The problem at this site was how to cover a largely greasy stretch of helices while also accommodating the polar and charged side chains scattered through it. The target was a tetratricopeptide repeat-like superfamily protein from Rosaceae, and the binder was a helical miniprotein of 84 residues. All the structures and outcomes here were computed, and none was checked by experiment.

Target sequence: MSFSRILQRAFCTSTQPNPTTRQSIKAISTDLYKERNLKRLVEKFKKSSEIYRFRTKTSIYEDAVRRLAAAKRFKWIEEILEDQKKYPDFSNEGFAVRLVSLYGKAGMLENAQKVFDEMPDKNCERTVLSFNALLAACINSKKFDKVDEVFRGSRRSCQLNRMWCPIIL

Starting binder: MKEEVKKILDKSGLKELIDKKEFEETVSDLKKLVKKYKKKSLEKGKELVMVIMAFLIEESNRQPKYANKLFEAYVRVYDFFMSN

In the starting model, binder helices 4 and 5 lay against the target's L135, I139, F144, V147 and F151, with polar contacts to its N132, D148 and R152. Every edit was to the binder and was made on the best design so far.

## Mutant 1: V75S

Versus the starting design, the V75S variant was predicted to be the stronger binder. V75, in helix 5, had rested against the target's F151, whereas serine only grazed it. The binder's N61 lost its hydrogen bond to target N132, but binder Y74 picked one up and also met target L135, while binder F71 reached target V128. The smaller side chain may have let these aromatic neighbours settle in. V75S was carried forward.

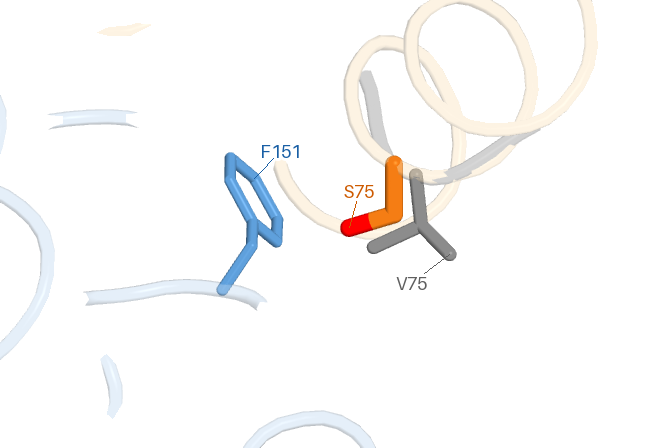
V75S beside target F151, with the old binder laid onto the new pose, the old side chain in gray, the new one in orange and the target in blue. These views use one predicted model apiece and draw its polar contacts as dashes; the text goes by what most predictions agree on, which may be fewer bonds.

## Mutant 2: I57A

Predicted affinity for the I57A variant went down sharply. I57, in helix 4, had covered the target's N132 and L135. Alanine touched N132 and A136 but no longer reached L135. Nearby contacts reshuffled, with binder M53 trading target I139 for L135. A methyl group probably could not fill the space that isoleucine had occupied, and I57 stayed.

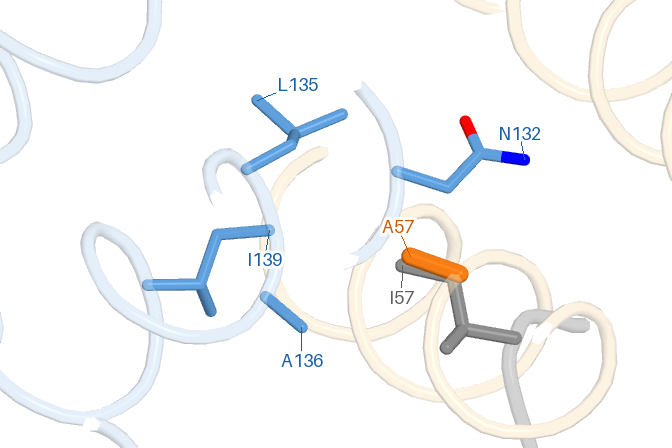
I57A with target N132, L135, A136 and I139.

## Mutant 3: S75L

With S75L, the target was expected to be held more weakly. Leucine restored the packing against target F151 that serine had all but given up, so extra contact was no guarantee of a better interface. Since serine outdid both valine and leucine, I inferred that this position had little use for hydrophobic bulk. S75 was kept.

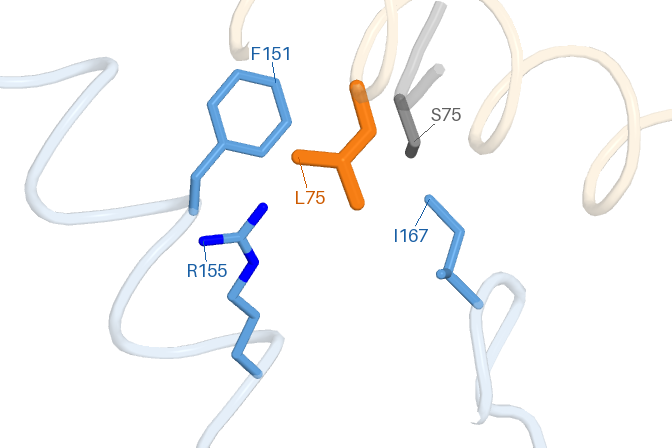
S75L with target F151, R155 and I167.

## Mutant 4: K46I and F71L

The way I read the models, K46I with F71L was a large loss for binding. In helix 4, I46 leaned on target F144 just as the lysine had. In helix 5, F71 had spanned the target's V128, F151 and I168, but leucine kept only F151. Binder Y74 also came away from target N132 and L135. The missing ring was my main suspect, though neither edit was tried alone. Both were dropped.

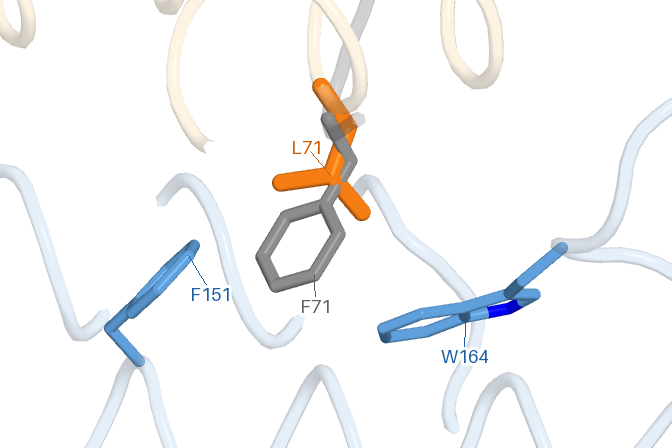
F71L with target F151 and W164, the old binder laid onto the new pose.

## Mutant 5: Y74W

The Y74W variant seemed, in the model, to bind less strongly than the best design so far. Y74, in helix 5, had hydrogen-bonded to the target's N132 while lying against L135 and F151. Tryptophan retained only F151. Tyrosine's ring and terminal hydroxyl apparently suited a spot where greasy side chains adjoined an amide, and the indole could not serve both. Y74 remained.

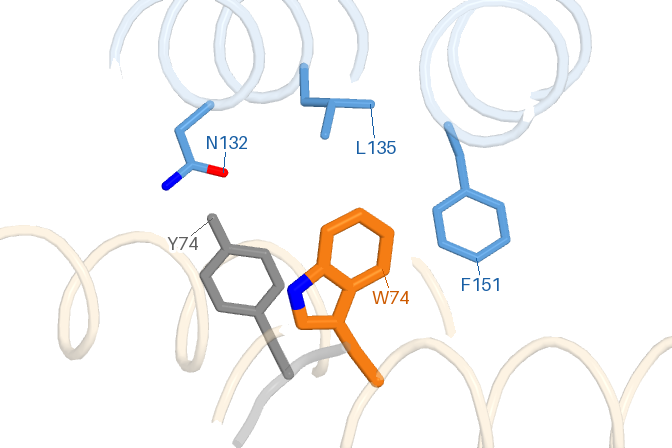
Y74W with target N132, L135 and F151.

## Mutant 6: S60H

Against the best design so far, the S60H variant was predicted to be a much weaker binder. Histidine at this helix 4 position preserved serine's hydrogen bond to target N132 and added contact with V128. Meanwhile, binder F71 left V128 and met target R155. The imidazole may have crowded F71 out, although the contacts hardly accounted for so large a drop. The edit was discarded.

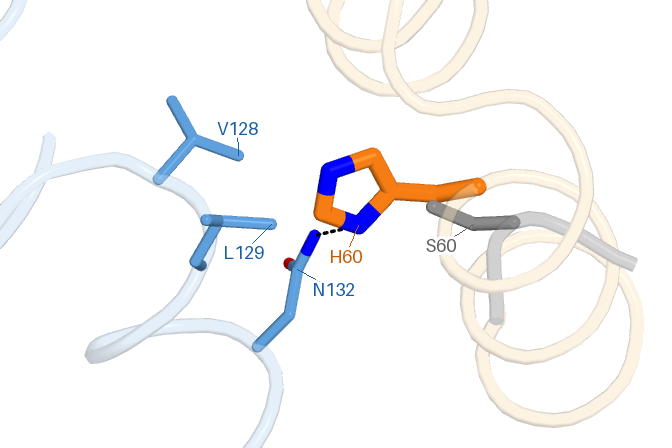
S60H with target V128, L129 and N132.

## Mutant 7: M50F and N68I

Predicted affinity for the M50F and N68I variant stayed about the same. In helix 4, F50 kept methionine's contacts with the target's I139, K142 and F144 and added V147. In helix 5, N68 had only brushed target V128 and I167, whereas isoleucine lay against W164 and P166. The extra hydrophobic contact brought no net benefit, whether because both edits were neutral or because they cancelled. Neither was kept.

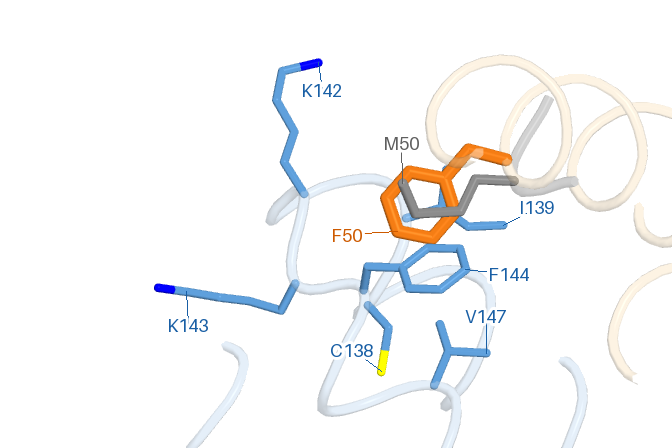
M50F with target C138, I139, K142, K143, F144 and V147.

## Mutant 8: M82R

Once M82R was in place, the target was predicted to be held more tightly. M82, near the end of helix 5, had touched target F144. Arginine gave that up for a salt bridge with target D148, which apparently outweighed sitting close to the positive R152. F144 had other binder residues around it, so the methionine was probably easy to spare. Elsewhere, binder M53 gained target L135, and binder F71 exchanged target F151 for R155. M82R joined V75S in the best design so far.

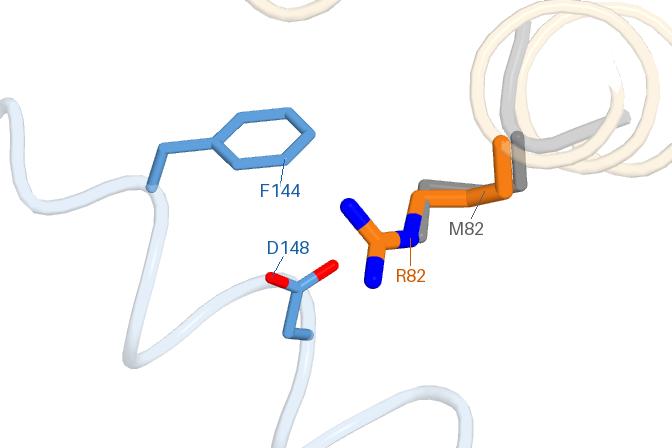
M82R with target F144 and D148.

## Mutant 9: Y78F

As I read the prediction, Y78F was close to a non-event for binding. Y78, in helix 5, had packed against the target's F144 and F151 and hydrogen-bonded to D148. Phenylalanine lost that bond but still touched those residues. The hydroxyl therefore looked dispensable, perhaps because binder R82 already partnered D148. With nothing gained, tyrosine stayed.

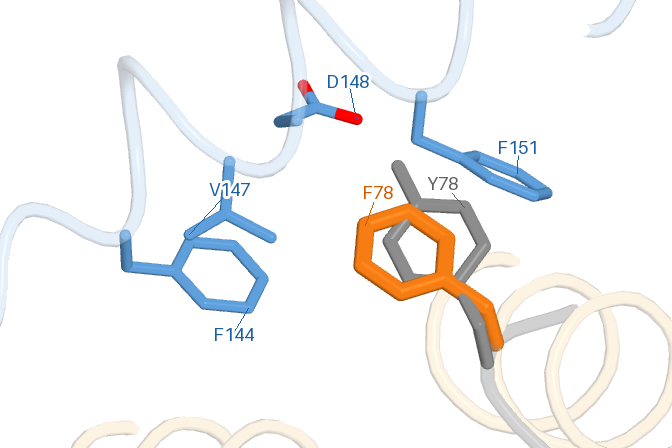
Y78F with target F144, V147, D148 and F151.

## Mutant 10: Y74W and F81Y

The variant combining Y74W and F81Y was computed to bind less strongly than the best design so far. W74 held on to the target's L135 and F151 but lost F131 and the hydrogen bond to N132. Further along helix 5, F81 had rested on target F144, while tyrosine found no lasting partner. The binder also shifted on the target. Y74W had already been unfavourable by itself, so the cost of F81Y could not be separated out. Both edits were dropped.

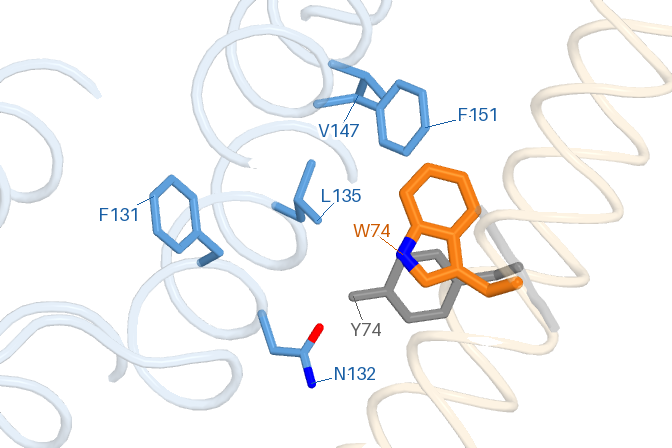
Y74W with target F131, N132, L135, V147 and F151.

## Mutant 11: M53W

Next to the best design so far, the M53W variant was by far the weaker predicted binder. M53 sat in helix 4 among the target's L135, I139, V147 and F151, and tryptophan touched the same residues. The losses appeared around it: binder M50 left target V147, and binder F71 left target V128 and F131, meeting F151 instead. A rigid indole probably propped the surfaces apart where flexible methionine could mould itself to them. M53 was retained.

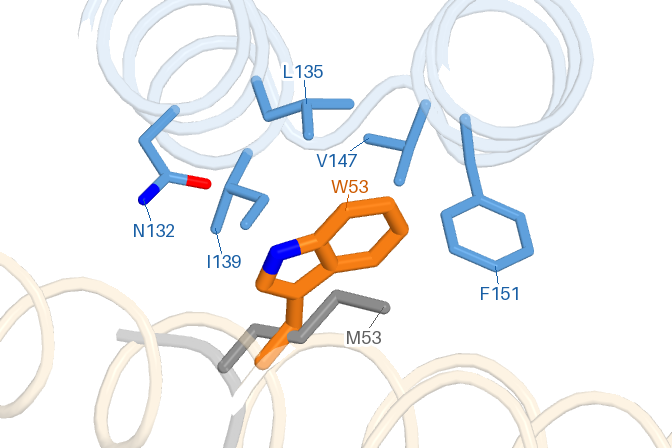
M53W with target N132, L135, I139, V147 and F151.

## Mutant 12: Y78V

Predicted affinity for the Y78V variant went down. Valine lost the packing against target F144 and F151 and only skimmed D148. The binder moved, and its M53 slipped off target V147. Given that phenylalanine had been tolerated here, the likely cause was the missing aromatic ring rather than the missing hydrogen bond. Y78 stayed.

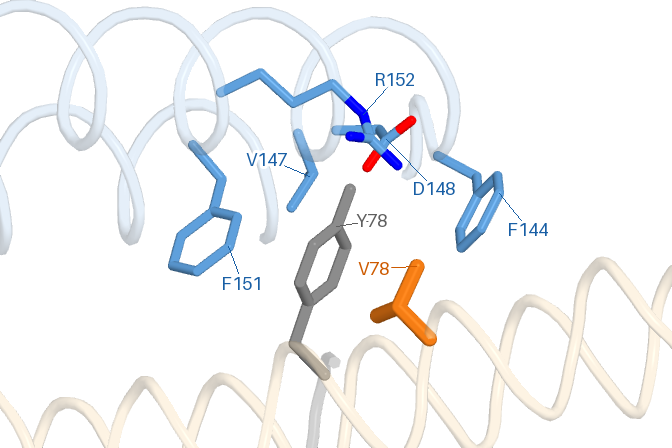
Y78V with target F144, V147, D148, F151 and R152.

## Mutant 13: A54V

Had A54V been adopted, the target would have been held far more weakly, according to the model. A54, in helix 4, had scarcely reached target I139, and valine pressed against it. However, binder V49 lost target F144, and binder M50 lost target K142 and V147. The branched side chain seemed to act as a wedge, lifting the preceding turn of helix away. Alanine was kept.

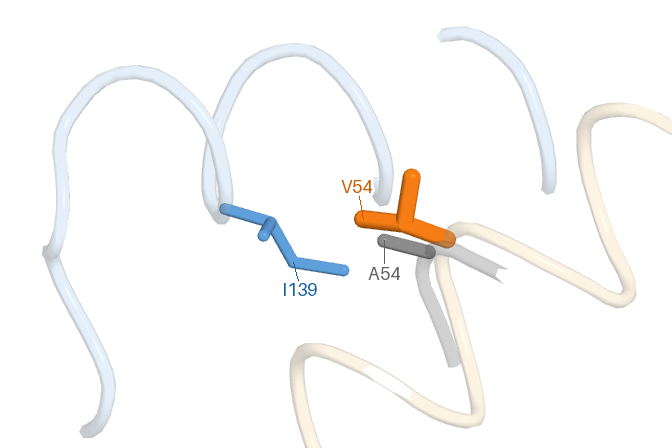
A54V beside target I139.

## Mutant 14: T26V

To my eye, T26V made essentially no difference to predicted binding. Position 26 lay in helix 3, where neither threonine nor valine made sustained contact with the target. A neutral result was reasonable for a swap of similar shapes away from the interface, and the edit was not taken up.

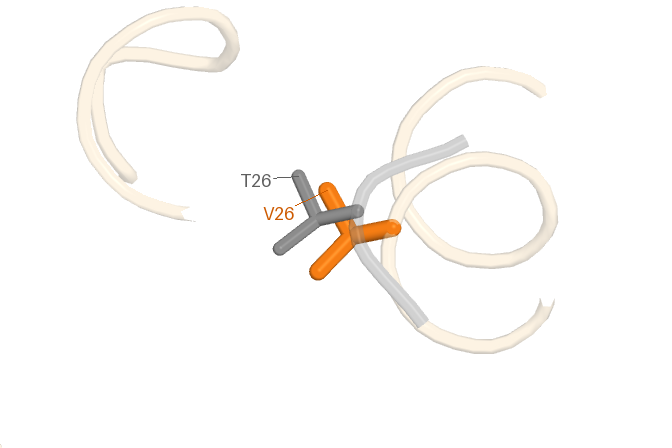
T26V, with no target residue close enough to be drawn.

## Mutant 15: F81H

It appeared from the model that the F81H variant bound much less strongly than the best design so far. Histidine did not maintain phenylalanine's contact with target F144, and binder V49 lost F144 too. Binder F71 also moved from target F131 and R155 to W164. Tyrosine had likewise failed to hold F144, which suggested that this spot preferred a wholly nonpolar ring. F81 remained.

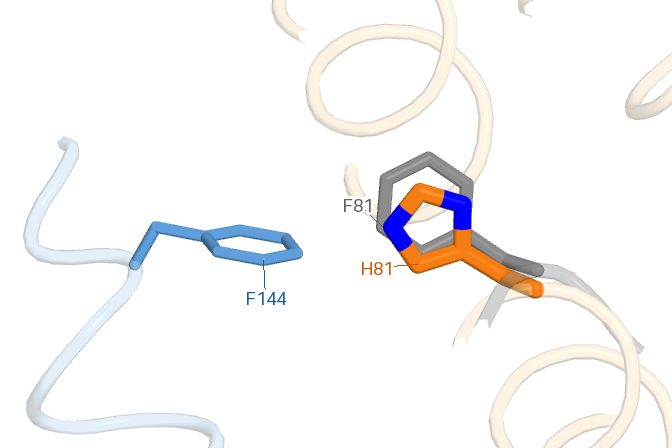
F81H beside target F144.

## Mutant 16: V49I

Compared with the best design so far, the V49I variant was predicted to be about as good a binder. Both side chains packed against target F144 from helix 4, and no other contact changed. There was apparently room for the extra carbon but no reward for it, so V49 stayed.

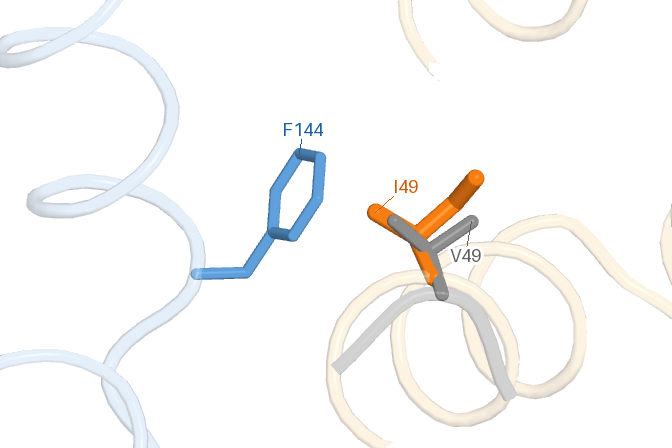
V49I beside target F144.

## Mutant 17: F55L and E59I

Predicted affinity for the F55L and E59I variant went up. Both positions were in helix 4, and neither had steady contact with the target before or after, so direct contacts did not explain the gain. The binder did shift on the target, possibly because its own helices packed differently. Neither edit could be credited alone, and both were carried forward.

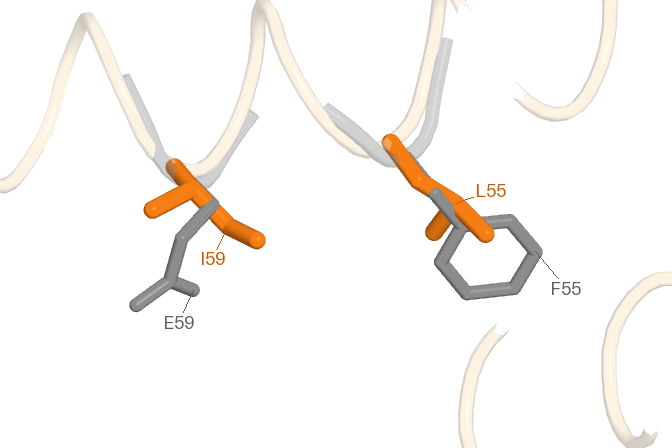
F55L and E59I, with no target residue close enough to be drawn.

## The final design

The best design overall carried F55L, E59I, V75S and M82R. It was predicted to bind far better than the starting design, and its interface was modelled with confidence.

Final binder: MKEEVKKILDKSGLKELIDKKEFEETVSDLKKLVKKYKKKSLEKGKELVMVIMALLIEISNRQPKYANKLFEAYSRVYDFFRSN

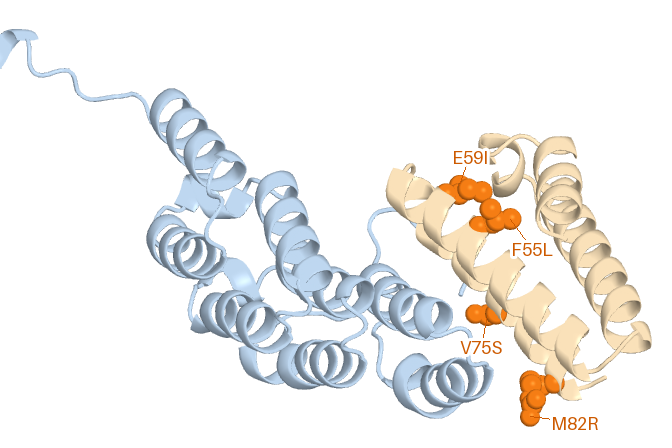
The whole final complex, with the target in pale blue, the binder in pale orange and the side chains that differ from the start as orange spheres.

## What the target wanted

On binder helix 4, the predictions favoured flexible M53 in the hollow formed by target L135, I139, V147 and F151, a substantial aliphatic side chain at 57 over target L135, and a small one at 54 facing target I139. Binder K46, V49 and M50 gathered around target F144, with valine and isoleucine doing equally well at 49.

On helix 5, they favoured aromatics: tyrosine at 74 to bridge target N132 and the nearby hydrophobic residues, tyrosine or phenylalanine at 78 against target F144 and F151, and phenylalanine at 81 on F144. F71, which ended up against target V128, F131, R155 and L160, also looked worth keeping, though it was never changed alone. Small, polar serine suited 75, and arginine at 82 paired with target D148, beside a salt bridge from binder D79 to target R155.

The models argued against extra bulk at binder positions 53, 54, 60 and 75, tryptophan at 74, shrinking 57 or 78, and a polar ring at 81. Adding a contact often failed to help, particularly when neighbours lost theirs, while the paired edits at 55 and 59 suggested that positions off the interface could also improve the predicted fit.